# Nanobody design against an Enterobacteriaceae fimbrial protein

The target is a fimbrial protein from Enterobacteriaceae, possibly a single domain of it.

Target sequence: MFRPMPGETIEVDLGDVFAANFRVVGHKPLGARTAELAIPVRCNTGNAGLVNVNLSLTATTDPSYPQAIKTSRPGVGVVVTDSQNNIISPAGGTLPLSIPDDADSIARMNVYPVSTTGVPPETGRFEATATVRINFD

Starting nanobody, numbered sequentially like the target: QVQLVEYGGGSVQAGGYLRLSCVASGSTSSIFYVGWYRQAPGKERELVASIWVYGSIKYADSVKGRFTISRDNAKNTVYLQMNSLKPEDTAVYYCAAEAYVSDTGDYWGQGTQVTVSS

In silico complex, binder last:
């Protein structure tokens, strides 16, 4: 419990989803879960006032639907959004934050699978990886 | 997912002490925040104390100097040591957690009653 290790991987389990429900490009299939991702951010630099922070998302994009992260399963992508359901591009899209120095803040994102082709994929596991980098301006 | 269970509630006289435990099970490695909250009858739930993954600790003004939050990561347990208890500390105490990944947001325990008599 409480493992704030640099470089440690956060594992997101999106559960089981019926392949037959991957029918509309860019849409979450019926019955798929949305995982809520909460990343604690703290800047303790001794600076007064607000600190501008950008979280950037980098992953291999899906060739058919570049707003999604490519998975190991053709026809299945993963989308990351902010809390207002705006897609954060896996091609270096950002989530800007303005946080008080020396205060705890949380960056919130949603993660869910999508159809990238509109054609039901073959059944089987799908996996994807992405990097979230915290950048101070 | 994460399950939380509170222990250590009970009845004490004013000036006494109690130690509450919040024991986590399930996907506990993903927890980055644990907070103790309390709710007295007819009042809204309020934050009492919190501890963050980076070690930041916060207390409600009404308990500063009397309550201490601490953690034992090996036991998946967060403690609330409550000293110099007052009748106004009487409430149901809940622990809550946030995790890096969740389906439902926060996780909550069932609560434990603390009663402080004059």
């Amino acid at each position: 419990m409480f493992r704030p290790m640099p470089g440690e991987t956060i594992e997101v389990d999106l559960g089981d989803v019926f392949a037959a429900n991957f029918r509309v490009v860019g849409h979450k299939p019926l019955g798929a879960r949305t995982a809520e991702l909460a990343i604690p951010v703290r800047c303790n630099t001794g600076n007064a006032g607000l600190v501008n922070v950008n979280l950037s998302l980098t992953a291999t994009t899906d060739p058919s639907y570049p707003q999604a992260i490519k998975t190991s399963r053709p026809g299945v992508g993963v989308v990351v959004t902010d809390s207002q359901n705006n897609i954060i591009s896996p091609a270096g899209g950002t989530l800007p934050l303005s946080i008080p120095d020396d205060a705890d803040s949380i960056a919130r994102m949603n993660v869910y699978p999508v159809s990238t082709t509109g054609v039901p994929p073959e059944t089987g596991r799908f996996e994807a990886t992405a990097t979230v980098r915290i950048n101070f301006d | 997912q994460v399950q939380l269970v509170e222990y250590g509630g009970g009845s004490v006289q004013a000036g006494g002490y109690l130690r509450l435990s919040c024991v986590a099970s399930g996907s506990t490695s993903s927890i980055f925040y644990v907070g103790w909250y309390r709710q007295a009858p007819g009042k809204e739930r309020e934050l009492v104390a919190s501890i963050w993954v980076y070690g930041s600790i916060k207390y409600a003004d009404s308990v500063k100097g009397r309550f201490t939050i601490s953690r034992d990561n090996a036991k998946n347990t967060v403690y609330l040591q409550m000293n110099s208890l007052k009748p106004e500390d009487t409430a149901v105490y809940y622990c809550a957690a946030e995790a890096y990944v969740s389906d439902t947001g926060d996780y909550w325990g069932q609560g434990t009653q603390v009663t402080v008599s004059s």

All structures and effects described here come from computational prediction, and none was measured.

## CDR3 and its neighboring loops

The first variant is Y54→F + V101→I + G105→F. In the starting nanobody, Y54 of CDR2 rests on the target's P40 and R42, while in CDR3, V101 meets target V12 and G105 grazes target E36. Predicted binding is greatly reduced. No reliable pose emerges, so the cause is unclear, though phenylalanine may need more room than the glycine site offers.

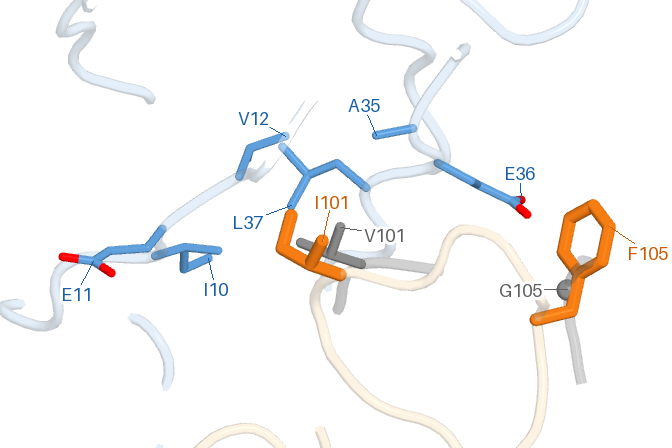
V101→I and G105→F near target V12 and E36, with old side chains gray, new ones orange and target residues blue. Each close-up shows one of several predicted models, with close polar atoms joined by dashes; some don't hold up in repeat predictions, and the text doesn't count them.

A99→R + V101→F enlarges CDR3 side chains that lie lightly against target A38 and on target V12, respectively. The variant ranks lower than the start. Its placement is uncertain, and crowding by either larger residue is only a possibility.

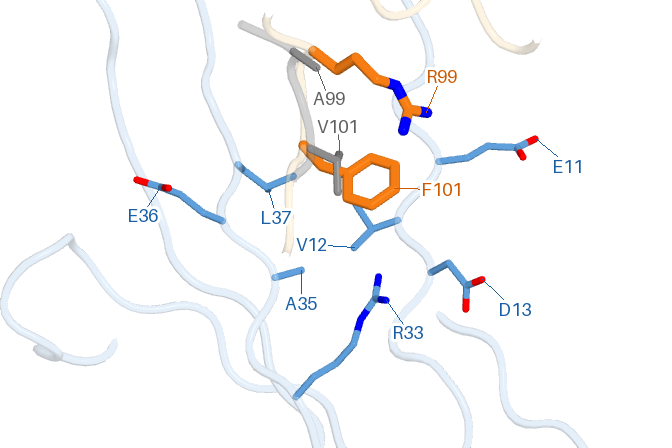
V101→F and A99→R with target V12, R33 and E36.

In F32→Y + S102→W, the original CDR1 phenylalanine packs against target A38, P40 and I106, and the CDR3 serine forms a backbone-to-backbone hydrogen bond with target E36. The calculation disfavors the pair and gives no dependable pose. A hydroxyl may suit the nonpolar patch poorly, or tryptophan may disturb the backbone pairing.

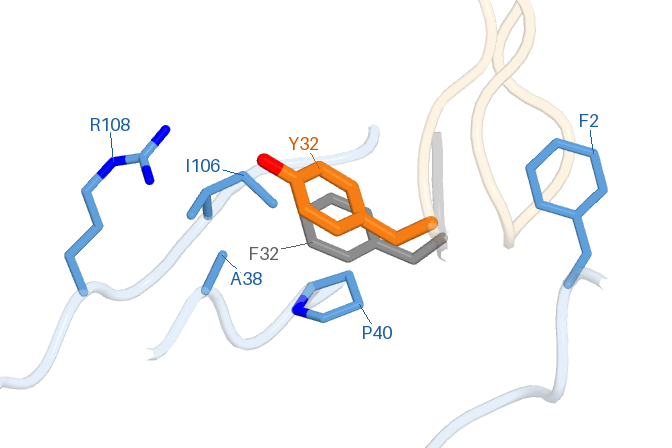
F32→Y beside target A38, P40 and I106.

F32→E + Y100→F + D103→M changes the same CDR1 residue along with part of CDR3. Y100 lies on target I10 and P40 and pairs its backbone with A38, and D103 forms a salt bridge with target R33. Predicted binding falls sharply, and the nanobody finds no clear position. Placing a charge on the nonpolar patch under F32 is a plausible cause, though it is not tested alone.

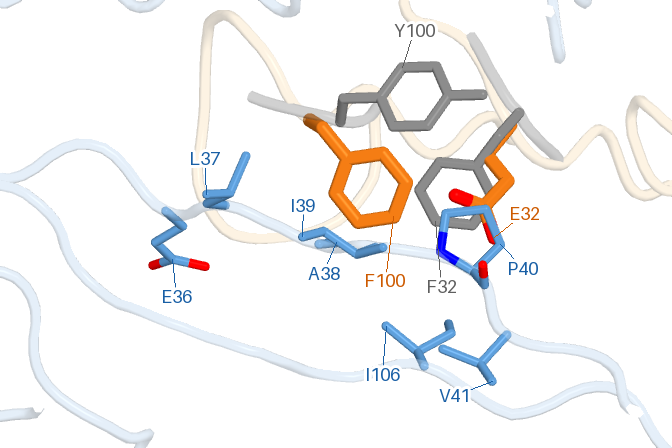
Y100→F and F32→E, overlaid on the earlier design's pose, with target A38, P40 and I106.

S29→V + F32→Y + S56→L revisits F32 and replaces two serines: S29 of CDR1 touches target R3, and S56 of CDR2 hydrogen-bonds to target R42 and D104. This set is predicted to diminish binding. There is no trustworthy structure to inspect, but leucine cannot make the serine's side-chain hydrogen bonds, and the tyrosine is again a suspect.

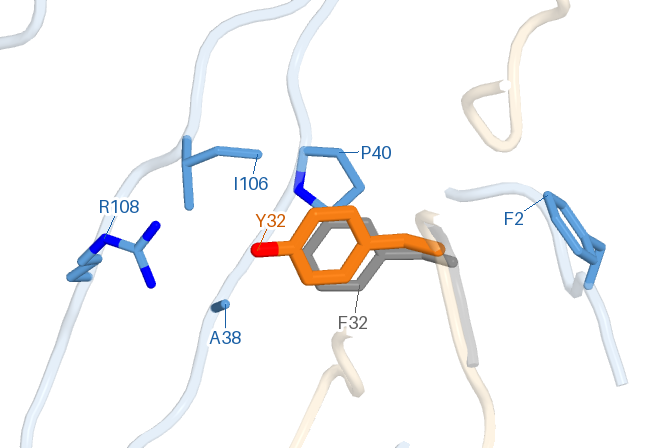
F32→Y with target F2, A38, P40 and I106.

## The CDR2 contact patch and the strand pairing

W52→F + S102→T alters the CDR2 tryptophan that covers target P40, D104 and I106, plus the serine paired with target E36. The modelled interface deteriorates. T102 keeps the backbone bond, but F52 no longer reaches P40, and the nanobody's S56 loses its bond to target R42. The smaller ring probably covers this surface less well.

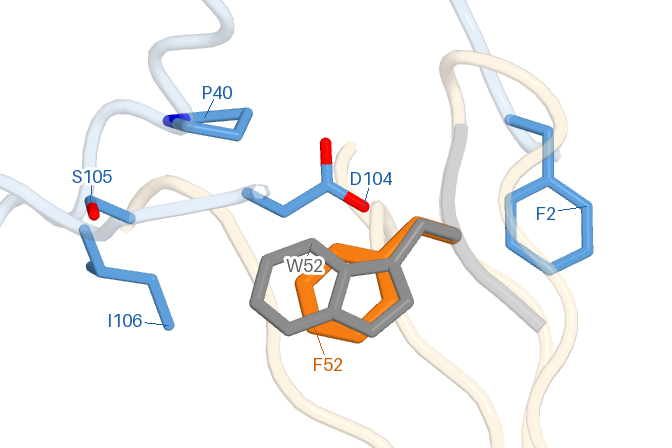
W52→F against target P40, D104 and I106.

Y33→N + A99→S + S102→G replaces residues that brush target F2, brush A38 and pair with E36, respectively. This variant ranks far below the start. With no settled pose, contacts cannot explain the drop, although glycine could make the paired CDR3 backbone too flexible.

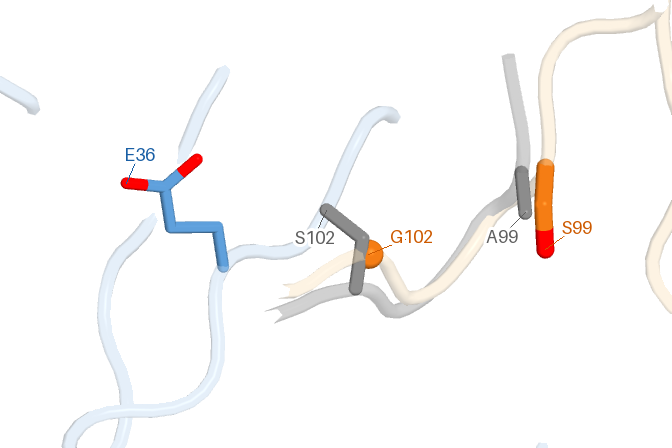
S102→G and A99→S near target E36.

I51→V + E98→S shortens a CDR2 residue resting on target F2 and removes the CDR3 glutamate that forms a salt bridge with target R108. Predicted binding is essentially unchanged, and the starting design is kept. V51 still contacts F2, S98 only skims target I106 and R108, and the nanobody's Y54 leaves P40 and R42. The nanobody's D106 now pairs with R108, which may compensate for the missing glutamate.

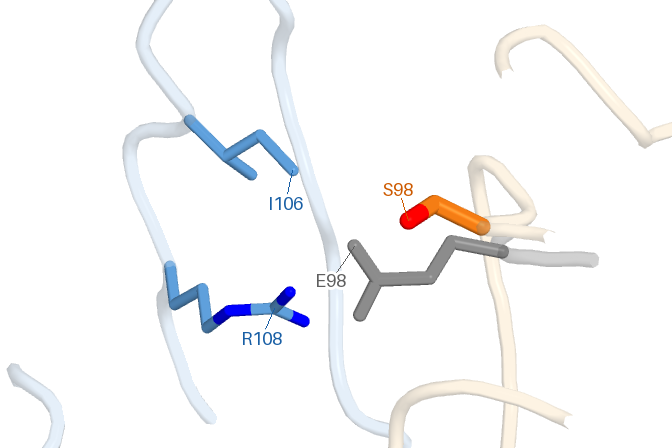
E98→S beside target I106 and R108.

S56→F + S102→G + G105→L changes the serine bonded to target R42 and D104, the serine paired with E36 and the glycine just beside E36. The calculation strongly disfavors it and cannot place the nanobody with confidence. Lost hydrogen bonds, a looser backbone and added bulk could each contribute.

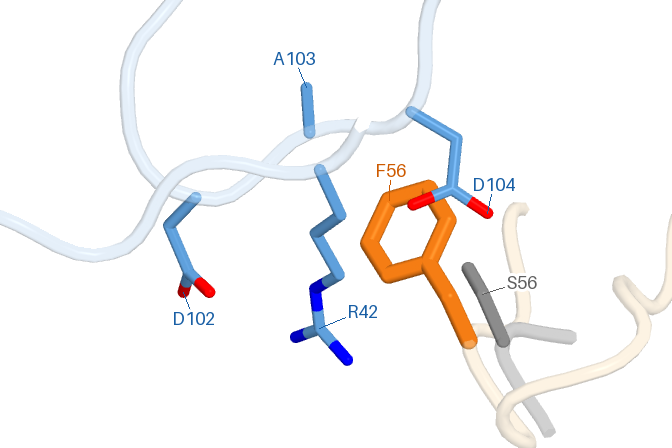
S56→F near target R42 and D104.

In Y33→E + Y100→W + D103→E, the original residues lightly touch target F2, cover I10 and P40, and bridge to R33, respectively. Predicted binding is reduced. The pose is unresolved, so it remains open whether the new charge, the larger ring or the longer acid is responsible.

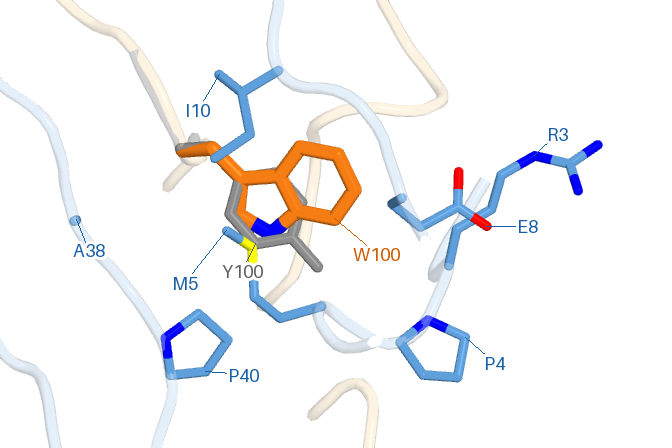
Y100→W with target M5, I10, A38 and P40.

## The CDR2 tip and the surface around target P40

V53→Y + Y54→Q changes adjacent CDR2 residues. V53 sits against target F2, R3 and P4, and Y54 against P40 and R42. The modelled interface improves, and this becomes the best design so far. Y53 spans F2 and P40, and Q54 hydrogen-bonds to target D104, although the nanobody's S56 loses its bond to R42. A ring at position 53 may usefully link two nonpolar spots, but the pair's separate effects are unknown.

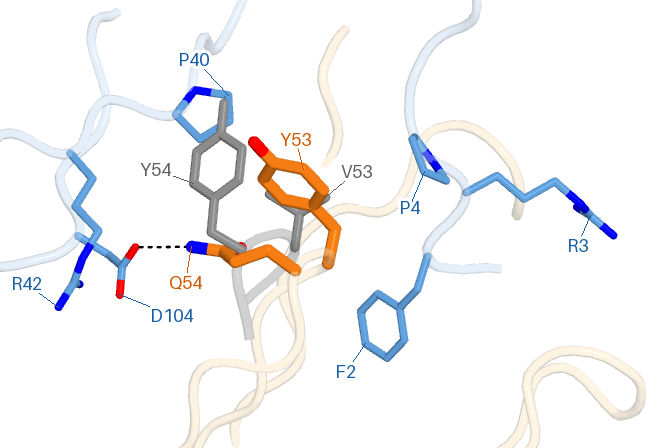
V53→Y and Y54→Q among target F2, P40, R42 and D104.

On this new background, S29→D + S102→D puts acids where one serine grazes target R3 and the other pairs with target E36. The variant ranks lower than the best design so far. D29 lies against R3 and D102 retains the backbone bond, so the contacts offer no clear explanation. Repulsion between D102 and E36 is one possibility.

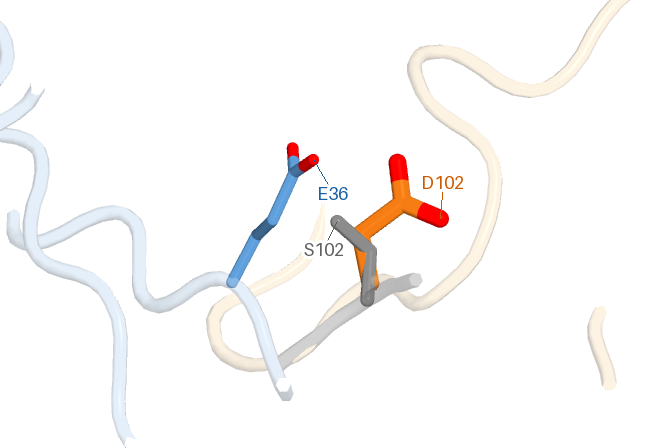
S102→D next to target E36.

W52→F + Q54→T + Y100→F replaces the tryptophan on target P40, D104 and I106, the glutamine bonded to D104, and the tyrosine now on target M5, I10 and P40. Predicted binding is much reduced. F100 preserves the tyrosine's contacts, but T54 has no consistent partner and F52 retains only D104. As with the earlier W52→F variant, lost coverage of the target is a likely contributor.

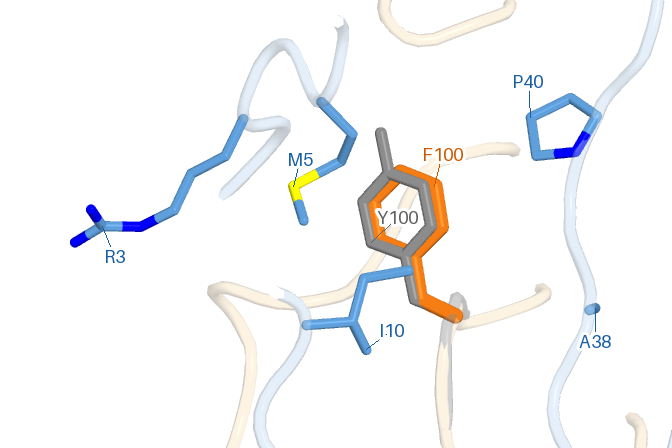
Y100→F against target M5, I10, A38 and P40.

## CDR3 and the target's arginines

E98→V + Y100→F + D103→T changes the same tyrosine and removes two CDR3 acids. E98 touches target I106 and bridges to R108, while D103 bridges to target R33. The combination is predicted to boost binding and is carried forward.

V98 stays on I106, F100 keeps the tyrosine's contacts, and T103 skims target R33, T34 and A35. Elsewhere in the nanobody, D106 again takes over R108, W52 adds contact with target S105, and Q54 loses its hydrogen bond. Valine may suit the nonpolar I106 while D106 supplies the charge, though no single substitution can be credited.

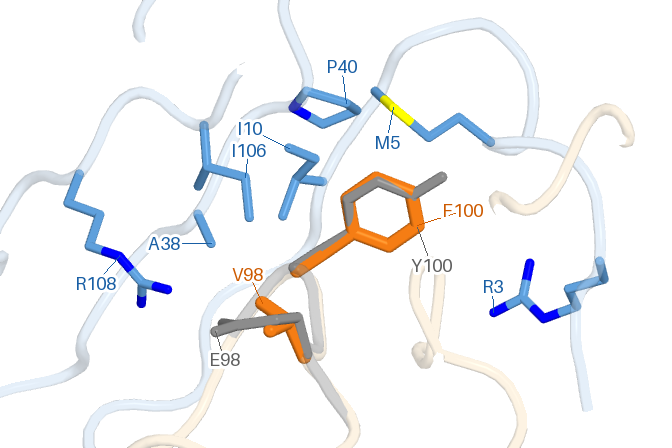
Y100→F and E98→V with target M5, I10, P40, I106 and R108.

## The target's N-terminal segment

Y53→H + Q54→T + F100→Y follows. Beforehand, Y53 contacts target F2, P4 and P40, Q54 only just reaches R42 and D104, and F100 lies on M5, I10 and P40 with its backbone bonded to A38. The calculation favors this variant, making it the best design so far.

H53 still spans F2 and P40, T54 makes no lasting contact, and Y100 matches the phenylalanine's contacts. The nanobody's S29 slips off target R3. These changes do not account for the gain. However, Q54→T and Y100→F have now each appeared in a favored variant, which points further to W52→F as the problem when all three were combined.

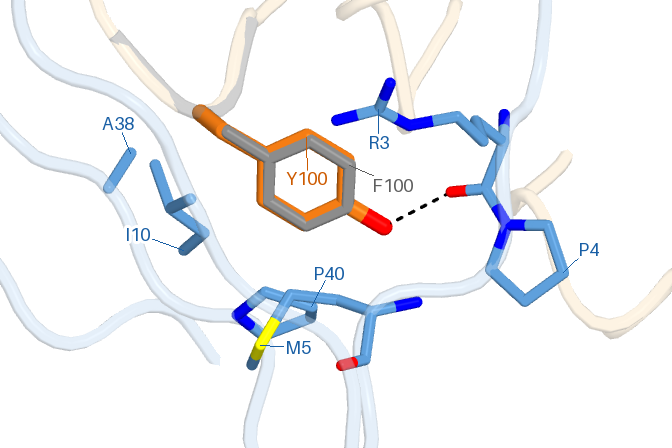
F100→Y beside target M5, I10, A38 and P40.

V34→T + W52→N + H53→Y alters the CDR1 valine on target M1 and F2, the tryptophan on target P40, D104, S105 and I106, and the histidine on F2 and P40. The modelled interface deteriorates severely. T34 scarcely reaches M1, N52 makes only a hydrogen bond to D104, and Y53 lies on R3, P6 and P40.

Target F2 also loses its backbone bond with the nanobody's I31 and its packing against framework R71 and N73. Since Y53 was accommodated earlier, the polar replacements at 34 and 52 are the likelier causes.

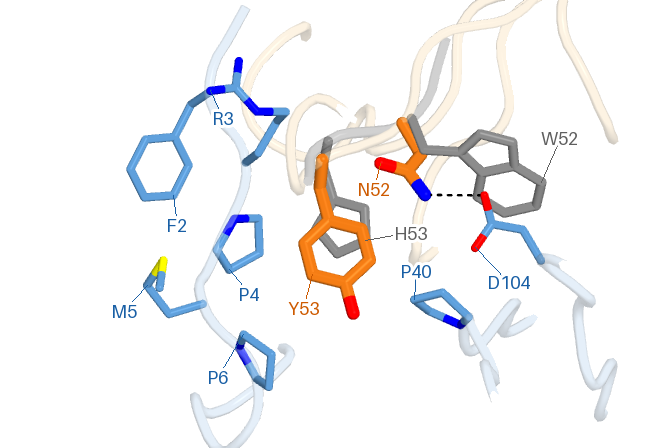
H53→Y and W52→N with target F2, R3, P6, P40 and D104.

## The overall best design

The best design is the one produced by Y53→H + Q54→T + F100→Y. Relative to the start it carries V53→H + Y54→T + E98→V + D103→T. It ranks far higher, and its interface is predicted with confidence.

Final sequence: QVQLVEYGGGSVQAGGYLRLSCVASGSTSSIFYVGWYRQAPGKERELVASIWHTGSIKYADSVKGRFTISRDNAKNTVYLQMNSLKPEDTAVYYCAAVAYVSTTGDYWGQGTQVTVSS

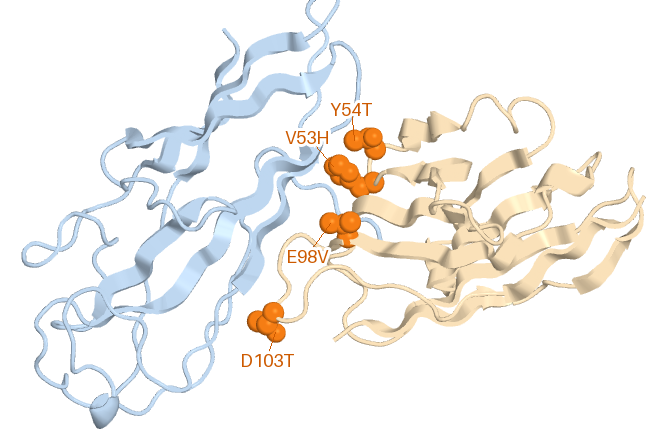
The final complex, with the target pale blue, the nanobody pale orange and side chains that differ from the start as orange spheres.

## What this target wants from a binder

The predictions favor enclosing the target's F2 with the nanobody's V34, I51 and framework R71, N73 and V78, alongside a backbone bond from I31. A ring at position 53, histidine in the best design, links F2 to target P40. The surface around target P40 and I106 appears to suit large aromatic side chains, namely F32 and W52, with the smaller V98 beside them.

In CDR3, the favored designs have tyrosine or phenylalanine at 100 over target M5, I10 and P40, valine at 101 on target V12, and backbone bonds from positions 100 and 102 to target A38 and E36. At the polar edges, the nanobody's S56 bonds to target R42 and D104, and its D106 pairs with target R108. The original acids at 98 and 103 appear dispensable, as does a steady contact from position 54.

The predictions argue most consistently against shrinking W52. Variants that replace F32 or S102, make V34 polar, or add bulk at nanobody positions 56, 101 or 105 also rank lower, although each of these was tested only together with other substitutions.